A binder at this site on an EthD family reductase from Chloroflexota faced a mixed chemical problem. Helices bearing glutamines and glycines lay beside hydrophobic strand residues and exposed charges, so covering the nonpolar surface also meant accommodating polar groups that would otherwise bond to water. All structures and binding changes described here were computed, with each variant judged by its predicted interface, and none was measured.

Target sequence: MHKLSILFESPENEQAFQLGWQKFLGLAEKMPGLRRETVSRVERVLFGKSEGELVLIHELLFDSKEALDAAMQSPEGQAAGTFLQSFTGGRVVLLLAEHMEAGAGDFRKNTLVTSPGASDAAANPGEPATTE

Starting nanobody (VHH) sequence: QVQLVESGGGLVQAGGSLTLSCVASGRTSSTYSMGWFRQAPGKEREFVAAIRWSDGSTNYADSVKGRFTISRDDAKNTVYLQMNSLKPEETAVYYCAASELLWLLQNARGAHYWGQGTQVTVSS

This is the structural model for those sequences.
Amino acid sequence: MHKLSILFESPENEQAFQLGWQKFLGLAEKMPGLRRETVSRVERVLFGKSEGELVLIHELLFDSKEALDAAMQSPEGQAAGTFLQSFTGGRVVLLLAEHMEAGAGDFRKNTLVTSPGASDAAANPGEPATTE
Amino acid sequence: QVQLVESGGGLVQAGGSLTLSCVASGRTSSTYSMGWFRQAPGKEREFVAAIRWSDGSTNYADSVKGRFTISRDDAKNTVYLQMNSLKPEETAVYYCAASELLWLLQNARGAHYWGQGTQVTVSS
Repeated sequence: MHKLSILFESPENEQAFQLGWQKFLGLAEKMPGLRRETVSRVERVLFGKSEGELVLIHELLFDSKEALDAAMQSPEGQAAGTFLQSFTGGRVVLLLAEHMEAGAGDFRKNTLVTSPGASDAAANPGEPATTE
Repeated sequence: QVQLVESGGGLVQAGGSLTLSCVASGRTSSTYSMGWFRQAPGKEREFVAAIRWSDGSTNYADSVKGRFTISRDDAKNTVYLQMNSLKPEETAVYYCAASELLWLLQNARGAHYWGQGTQVTVSS
């Protein structure tokens, strides 16, 4: 899977931001081939620096890079992108990423082959990320 | 990996016209849109115009609509900015920009490549 990750920086006007983000959410949900969207409200930064304080993470997931690219180029994607840039004034970080995930059952597969009782399965690192 | 070279800047009287050119070279196949930004002394770099490479769709800053025209020449990998009815407040360094973002370029933070800039001076 591939995703568009939208990292929103702290807005100058919170009320205007909330209205704009609700409209953006509606525009983004019309993008062809969108499989899943996730929203994370940032409570605090635990470590590191960013140019702006990050407050919201909105991710749009697609089956492939080709599906994501087609969605972004669509009339619906262009409308969403135009509005995003306008209502945020460019106070976002926009990331194109390959998306990989594992469920609890998947990382529990990292078991020692010598004894079933010795397997307190630590998550094994996933596959290497590939950038295309 | 994309190099941008502006030309065509100079001194012009108010009400006059000027054409800027930007030639792209290098790995241009990944460039989706190109555009122009400007920065006046003591001001932030601001959007002027952009063109989508695939279909020639354009966007303009409100302050230049009807006076400026962005165009392209695919064979030369060149983008032009025709500036008509120039005003003294349009005195700035004009920068060519290119983006791999599949949305039409509208904000400087969306640009991946920049030219060196060309000075435009509009005398009153």

Residues were numbered sequentially along each chain, without an antibody numbering scheme. Each design made one replacement in the nanobody and was compared with the parent sequence, meaning the most favorable one up to that point.

## Design 1: W103P

In CDR3, W103 lay against target L4, M72, G77, Q78, G81, L84 and L94 and hydrogen-bonded to the backbone of M72 and G77. With proline in its place, the design came out far behind in the prediction. The nanobody could not be placed reliably. Proline probably left most of that surface uncovered, and it may also have constrained the loop.

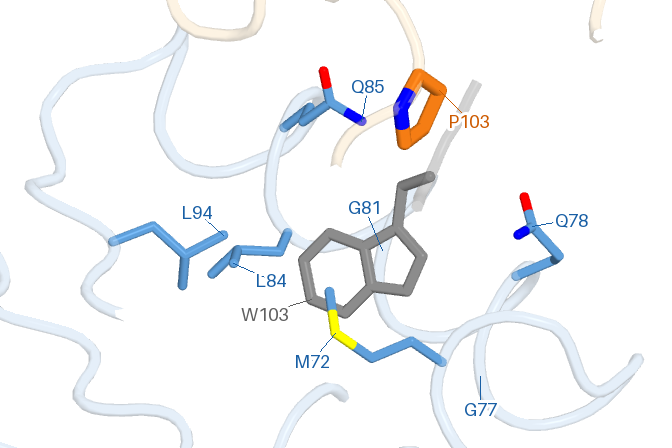
W103P laid onto the parent's pose near target M72, G77 and L94, with the old side chain gray, the new one orange and target residues blue. Dashes in these pictures mark polar contacts in a single prediction; a bond that most other predictions lack is treated as absent in the text.

## Design 2: W103S

Serine was substituted for the same tryptophan, which bridged the target's helical and strand residues. This was predicted to diminish binding greatly, and the binding geometry was again uncertain. Because serine lacks proline's backbone restrictions, the two results together pointed to loss of the large indole ring as the shared cause.

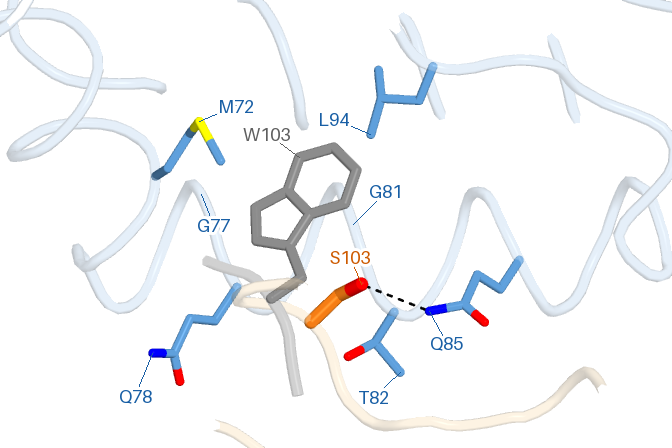
W103S with target M72, G77, Q78 and L94.

## Design 3: Y32F

Y32 in CDR1 rested against target Q73. Removing its hydroxyl was predicted to boost binding, and Y32F entered the parent sequence. F32 touched both Q73 and Q78, although binder R52 lost contact with target Q78, and binder W103 with target G77. The ring may have settled better against the glutamines without a hydroxyl that needed water or a bonding partner.

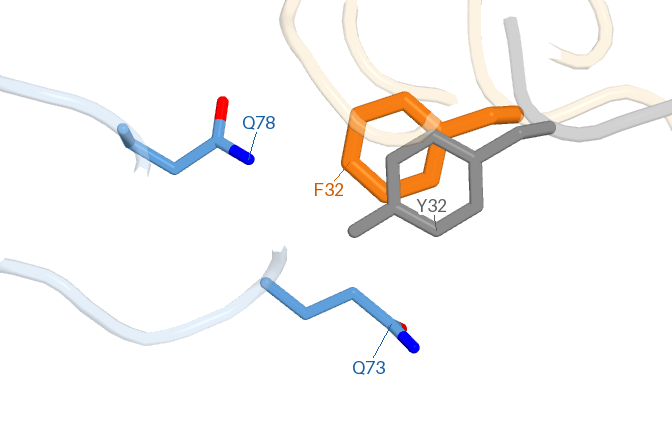
Y32F with target Q73 and Q78.

## Design 4: L102F

The side chain of CDR3 residue L102 met target D69, M72 and Q73, while its backbone hydrogen-bonded to Q78. The phenylalanine design fell far behind the parent sequence in the prediction. F102 reached the same three residues but lost the backbone bond, and binder F32 left both target glutamines as R52 engaged Q78. The bulkier ring probably disturbed how the loops fitted together.

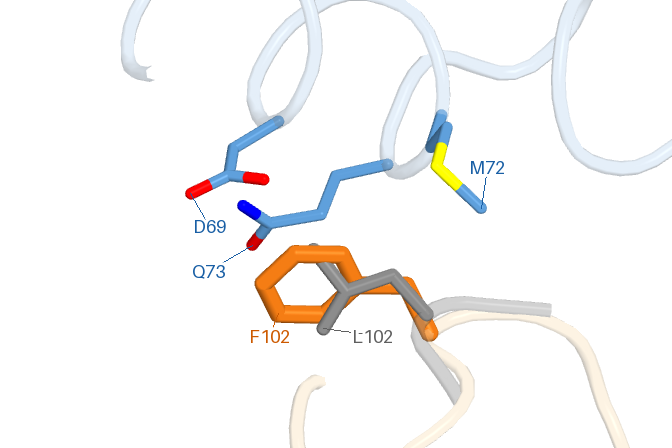
L102F with target D69, M72 and Q73.

## Design 5: N59Y

N59 in CDR2 only grazed target T82. Tyrosine here was predicted to diminish binding sharply, and no dependable arrangement of the complex emerged. The loss of so marginal a contact did not explain this, although the larger ring may have crowded the edge of the interface.

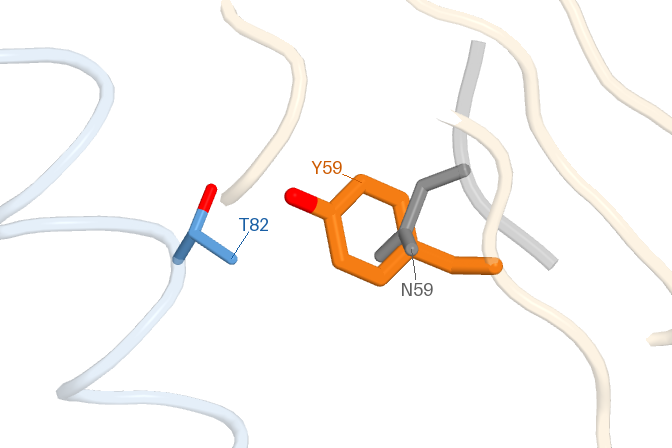
N59Y with target T82.

## Design 6: R109K

R109 in CDR3 formed salt bridges with target E9 and E51 and hydrogen-bonded to the backbone of G90. Despite retaining the charge, the lysine design came out behind in the prediction. K109 still bonded to G90 and lay against it, but both salt bridges disappeared. Its single ammonium group apparently could not span the partners reached by arginine's broad guanidinium.

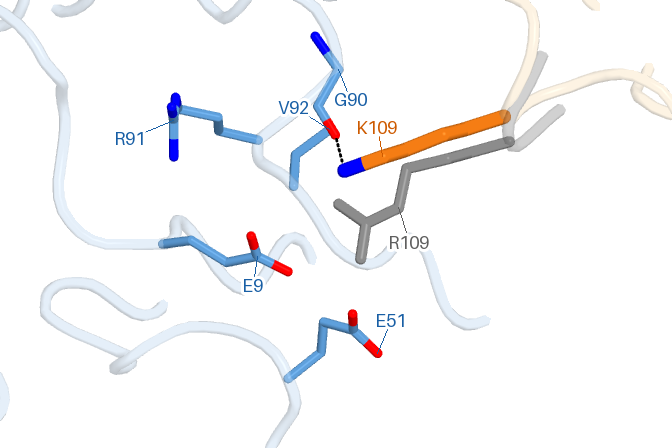
R109K with target E9, E51 and G90.

## Design 7: N107R

CDR3 residue N107 hydrogen-bonded to the backbone of target G89 and touched G90. Arginine put the design far behind in the prediction and left its position on the target unresolved. A long, charged side chain may have been difficult to fit so close to this target loop, particularly with binder R109 nearby.

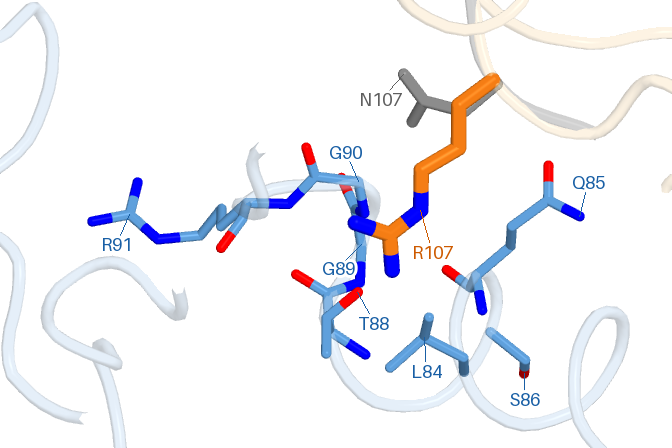
N107R laid onto the parent's pose near target Q85, G89 and G90.

## Design 8: L101Y

L101 in CDR3 made a hydrophobic contact with target L94. Replacement by tyrosine was predicted to diminish binding. Y101 still touched L94, and binder Q106 gained a hydrogen bond to target S86, but binder N107 lost its bond to target G89. These mixed changes offered no clear explanation, though the added bulk reached no new partner.

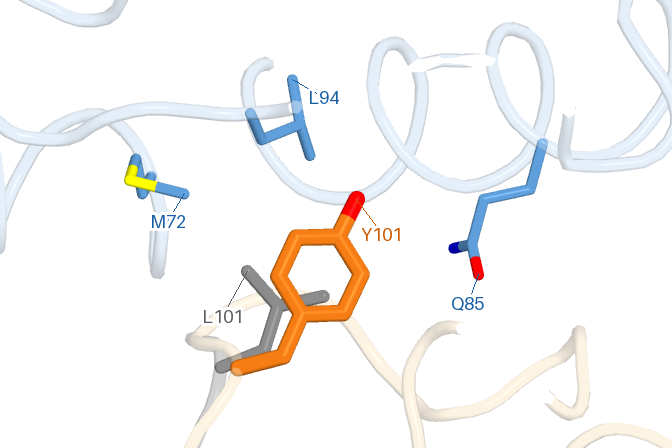
L101Y with target M72, Q85 and L94.

## Design 9: N107S

Serine replaced the binder asparagine that contacted target G89 and G90. The design came out ahead in the prediction, so N107S joined Y32F in the parent sequence. S107 hydrogen-bonded to target Q85 through both its backbone and its side chain. Binder Q106 exchanged a bond to the target's T82 backbone for one to S86, and binder R109 moved its bond from the backbone of G90 to that of V92. A short polar residue seemed to let this stretch settle against the helix, consistent with the poor predicted fit of arginine.

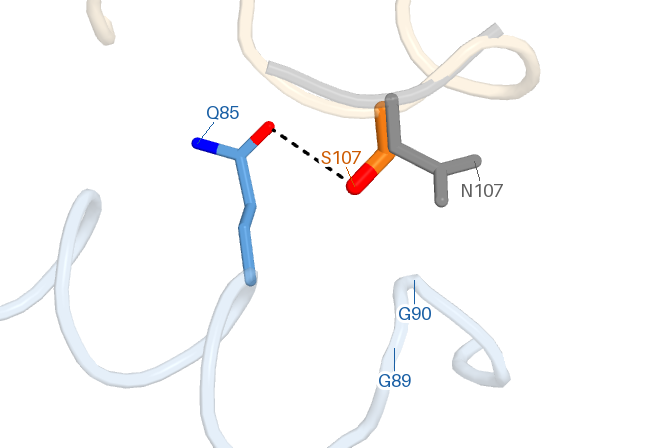
N107S with target Q85, G89 and G90.

## Design 10: R109L

In the new parent sequence, R109 paired with target E9 and hydrogen-bonded to the backbone of V92. A large loss of binding was predicted for leucine, and the complex had no well-defined geometry. Leucine could supply neither interaction. Together with the milder effect of lysine, this suggested that both positive charge and arginine's shape mattered.

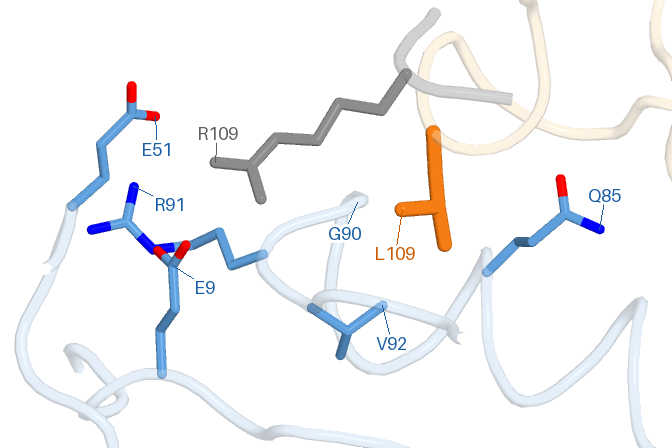
R109L with target E9, E51 and V92.

## Design 11: F32K

The ring of binder F32 lay against target Q73 and Q78. Exchanging it for lysine left the design behind in the prediction. K32 had no persistent partner, and binder Q106 lost its bond to target S86. The flexible, charged chain probably favored solvent over the neutral glutamines.

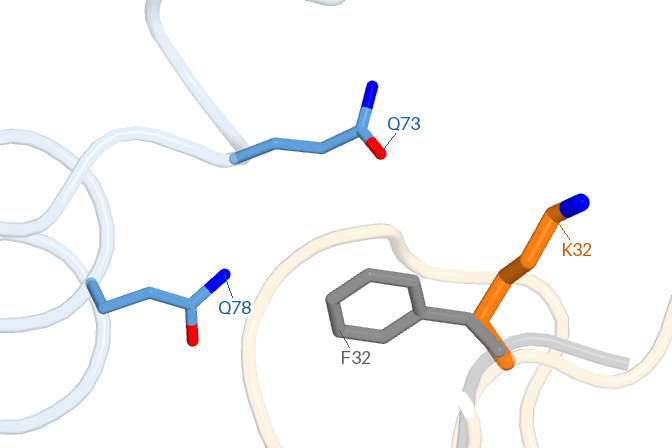
F32K with target Q73 and Q78.

## Design 12: R52I

R52 in CDR2 donated a hydrogen bond to the backbone of target Q73. Isoleucine was predicted to diminish binding. I52 merely brushed Q78, and the side chains of binder Q106, S107 and R109 lost their hydrogen bonds to target S86, Q85 and V92, respectively. The long polar side chain may therefore have helped to orient the whole nanobody.

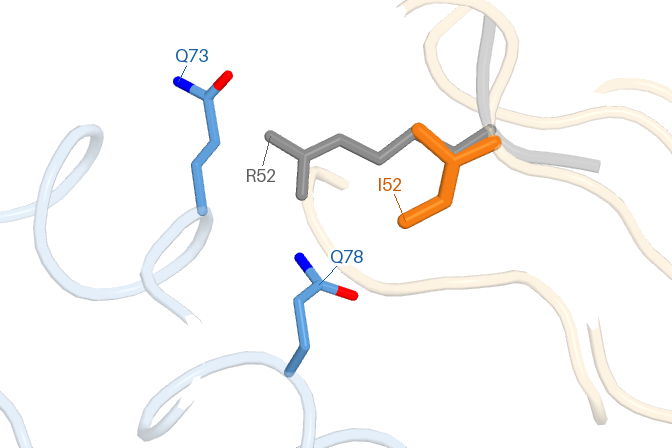
R52I with target Q73 and Q78.

## Design 13: L101T

Threonine replaced the binder leucine that touched target L94. This design moved ahead in the prediction, and L101T was carried forward with Y32F and N107S. T101 made only faint contact with target M72 and L94, so the contacts did not account for the gain. Given the tyrosine result, a smaller, beta-branched residue may have better suited the shape of the loop.

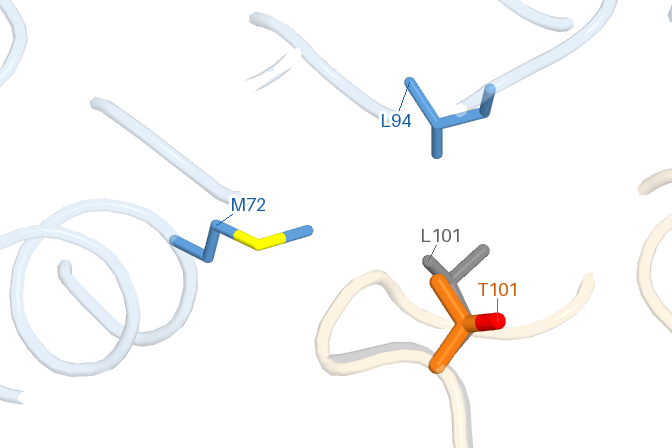
L101T with target M72 and L94.

## Design 14: L102W

Binder L102, still touching target D69, M72 and Q73 and bonded through its backbone to Q78, was changed to tryptophan. Predicted binding diminished greatly. The nanobody was repositioned, with W102 occupying much of the site used by W103 and also reaching target F24, M31, L60 and A80. Binder W103 lost target L4 and M72, and binder R52 traded the Q73 backbone for Q78. The two indoles apparently competed for one pocket, and extensive burial of the new one did not compensate for the rearrangement.

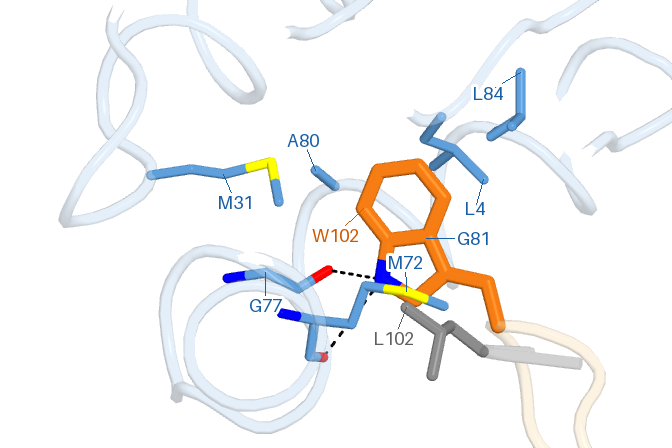
L102W near target L4, M31, M72 and L84, with the old binder laid onto the new pose.

## Design 15: L104H

L104 in CDR3 hydrogen-bonded to target Q78 and Q85 through its backbone. The prediction placed the histidine design far behind. H104 kept only the bond to Q85, and binder F32 lost contact with target Q73 and Q78. Although its own contacts came from the backbone, leucine may have held the loop in a shape that the polar imidazole did not support.

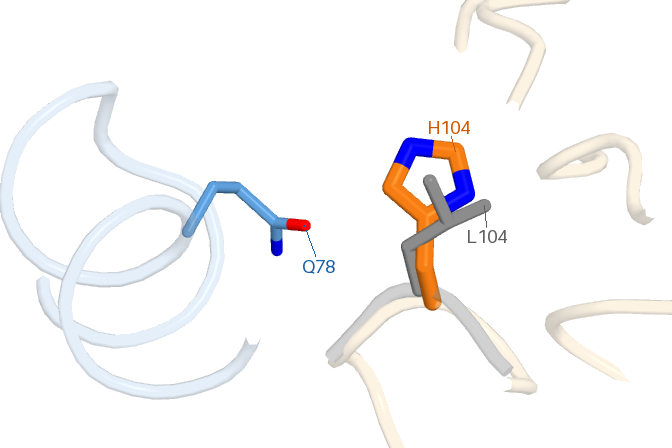
L104H with target Q78.

## Design 16: F32L

Leucine was substituted for the binder phenylalanine resting on target Q73 and Q78. It was predicted to diminish binding severely. L32 made no lasting contact, binder L104 lost its backbone bond to target Q78, and binder R52 switched from Q73 to Q78. Hydrophobicity alone thus appeared insufficient, and the lysine and leucine results both pointed to a need for a flat aromatic ring.

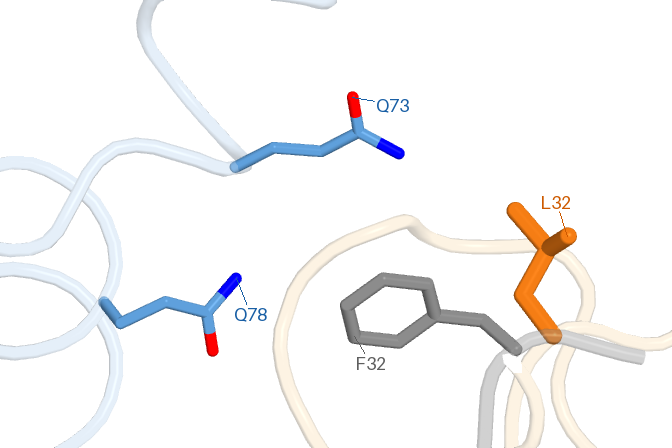
F32L with target Q73 and Q78.

## Design 17: L102F

Phenylalanine was revisited in a parent sequence that now included N107S and L101T, where L102 retained its contacts with target D69, M72, Q73 and Q78. Once more the design came out far behind in the prediction, this time without a reliable placement. The smaller neighbor at binder position 101 had apparently not made room for an aromatic ring.

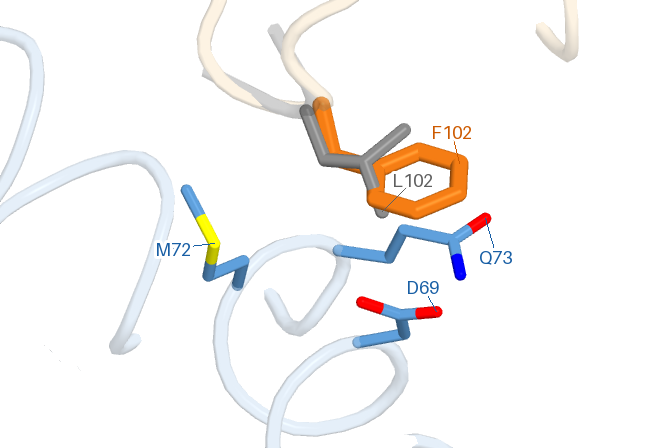
L102F with target D69, M72 and Q73.

## Final sequence and site preferences

The best design overall was design 13, which combined Y32F+L101T+N107S. It came out far ahead of the starting nanobody in the prediction, and its interface was modelled with confidence.

Final sequence: QVQLVESGGGLVQAGGSLTLSCVASGRTSSTFSMGWFRQAPGKEREFVAAIRWSDGSTNYADSVKGRFTISRDDAKNTVYLQMNSLKPEETAVYYCAASETLWLLQSARGAHYWGQGTQVTVSS

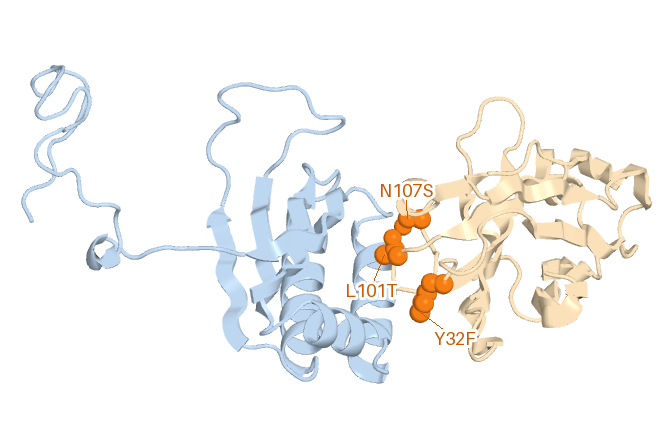
The final complex, with the target pale blue, the binder pale orange and the side chains that differ from the start shown as orange spheres.

The predictions favored an interface carried mainly by CDR3. At its center, tryptophan at binder position 103 covered the target surface formed by L4, M72, G77, Q78, G81, L84 and L94. Leucines at binder positions 102 and 104 flanked it and made backbone hydrogen bonds to target Q78, with L104 also reaching Q85. Binder Q106 and a small polar serine at 107 bonded to target Q85, and Q106 also to S86, while arginine at binder position 109 paired with target E9 and E51. Outside CDR3, the preferred binder residues were phenylalanine at 32, against target Q73 and Q78, and arginine at 52, bonded to the Q73 backbone.

The changes to avoid in the binder, according to the predictions, were shrinking W103, removing the aromatic ring at 32, giving up either arginine and placing histidine at 104. Larger side chains at 59, 101, 102 and 107 were also disfavored. Around the central tryptophan, the modelled site preferred compact residues, such as threonine at 101 and serine at 107, that preserved the hydrogen bonds to the target's glutamines.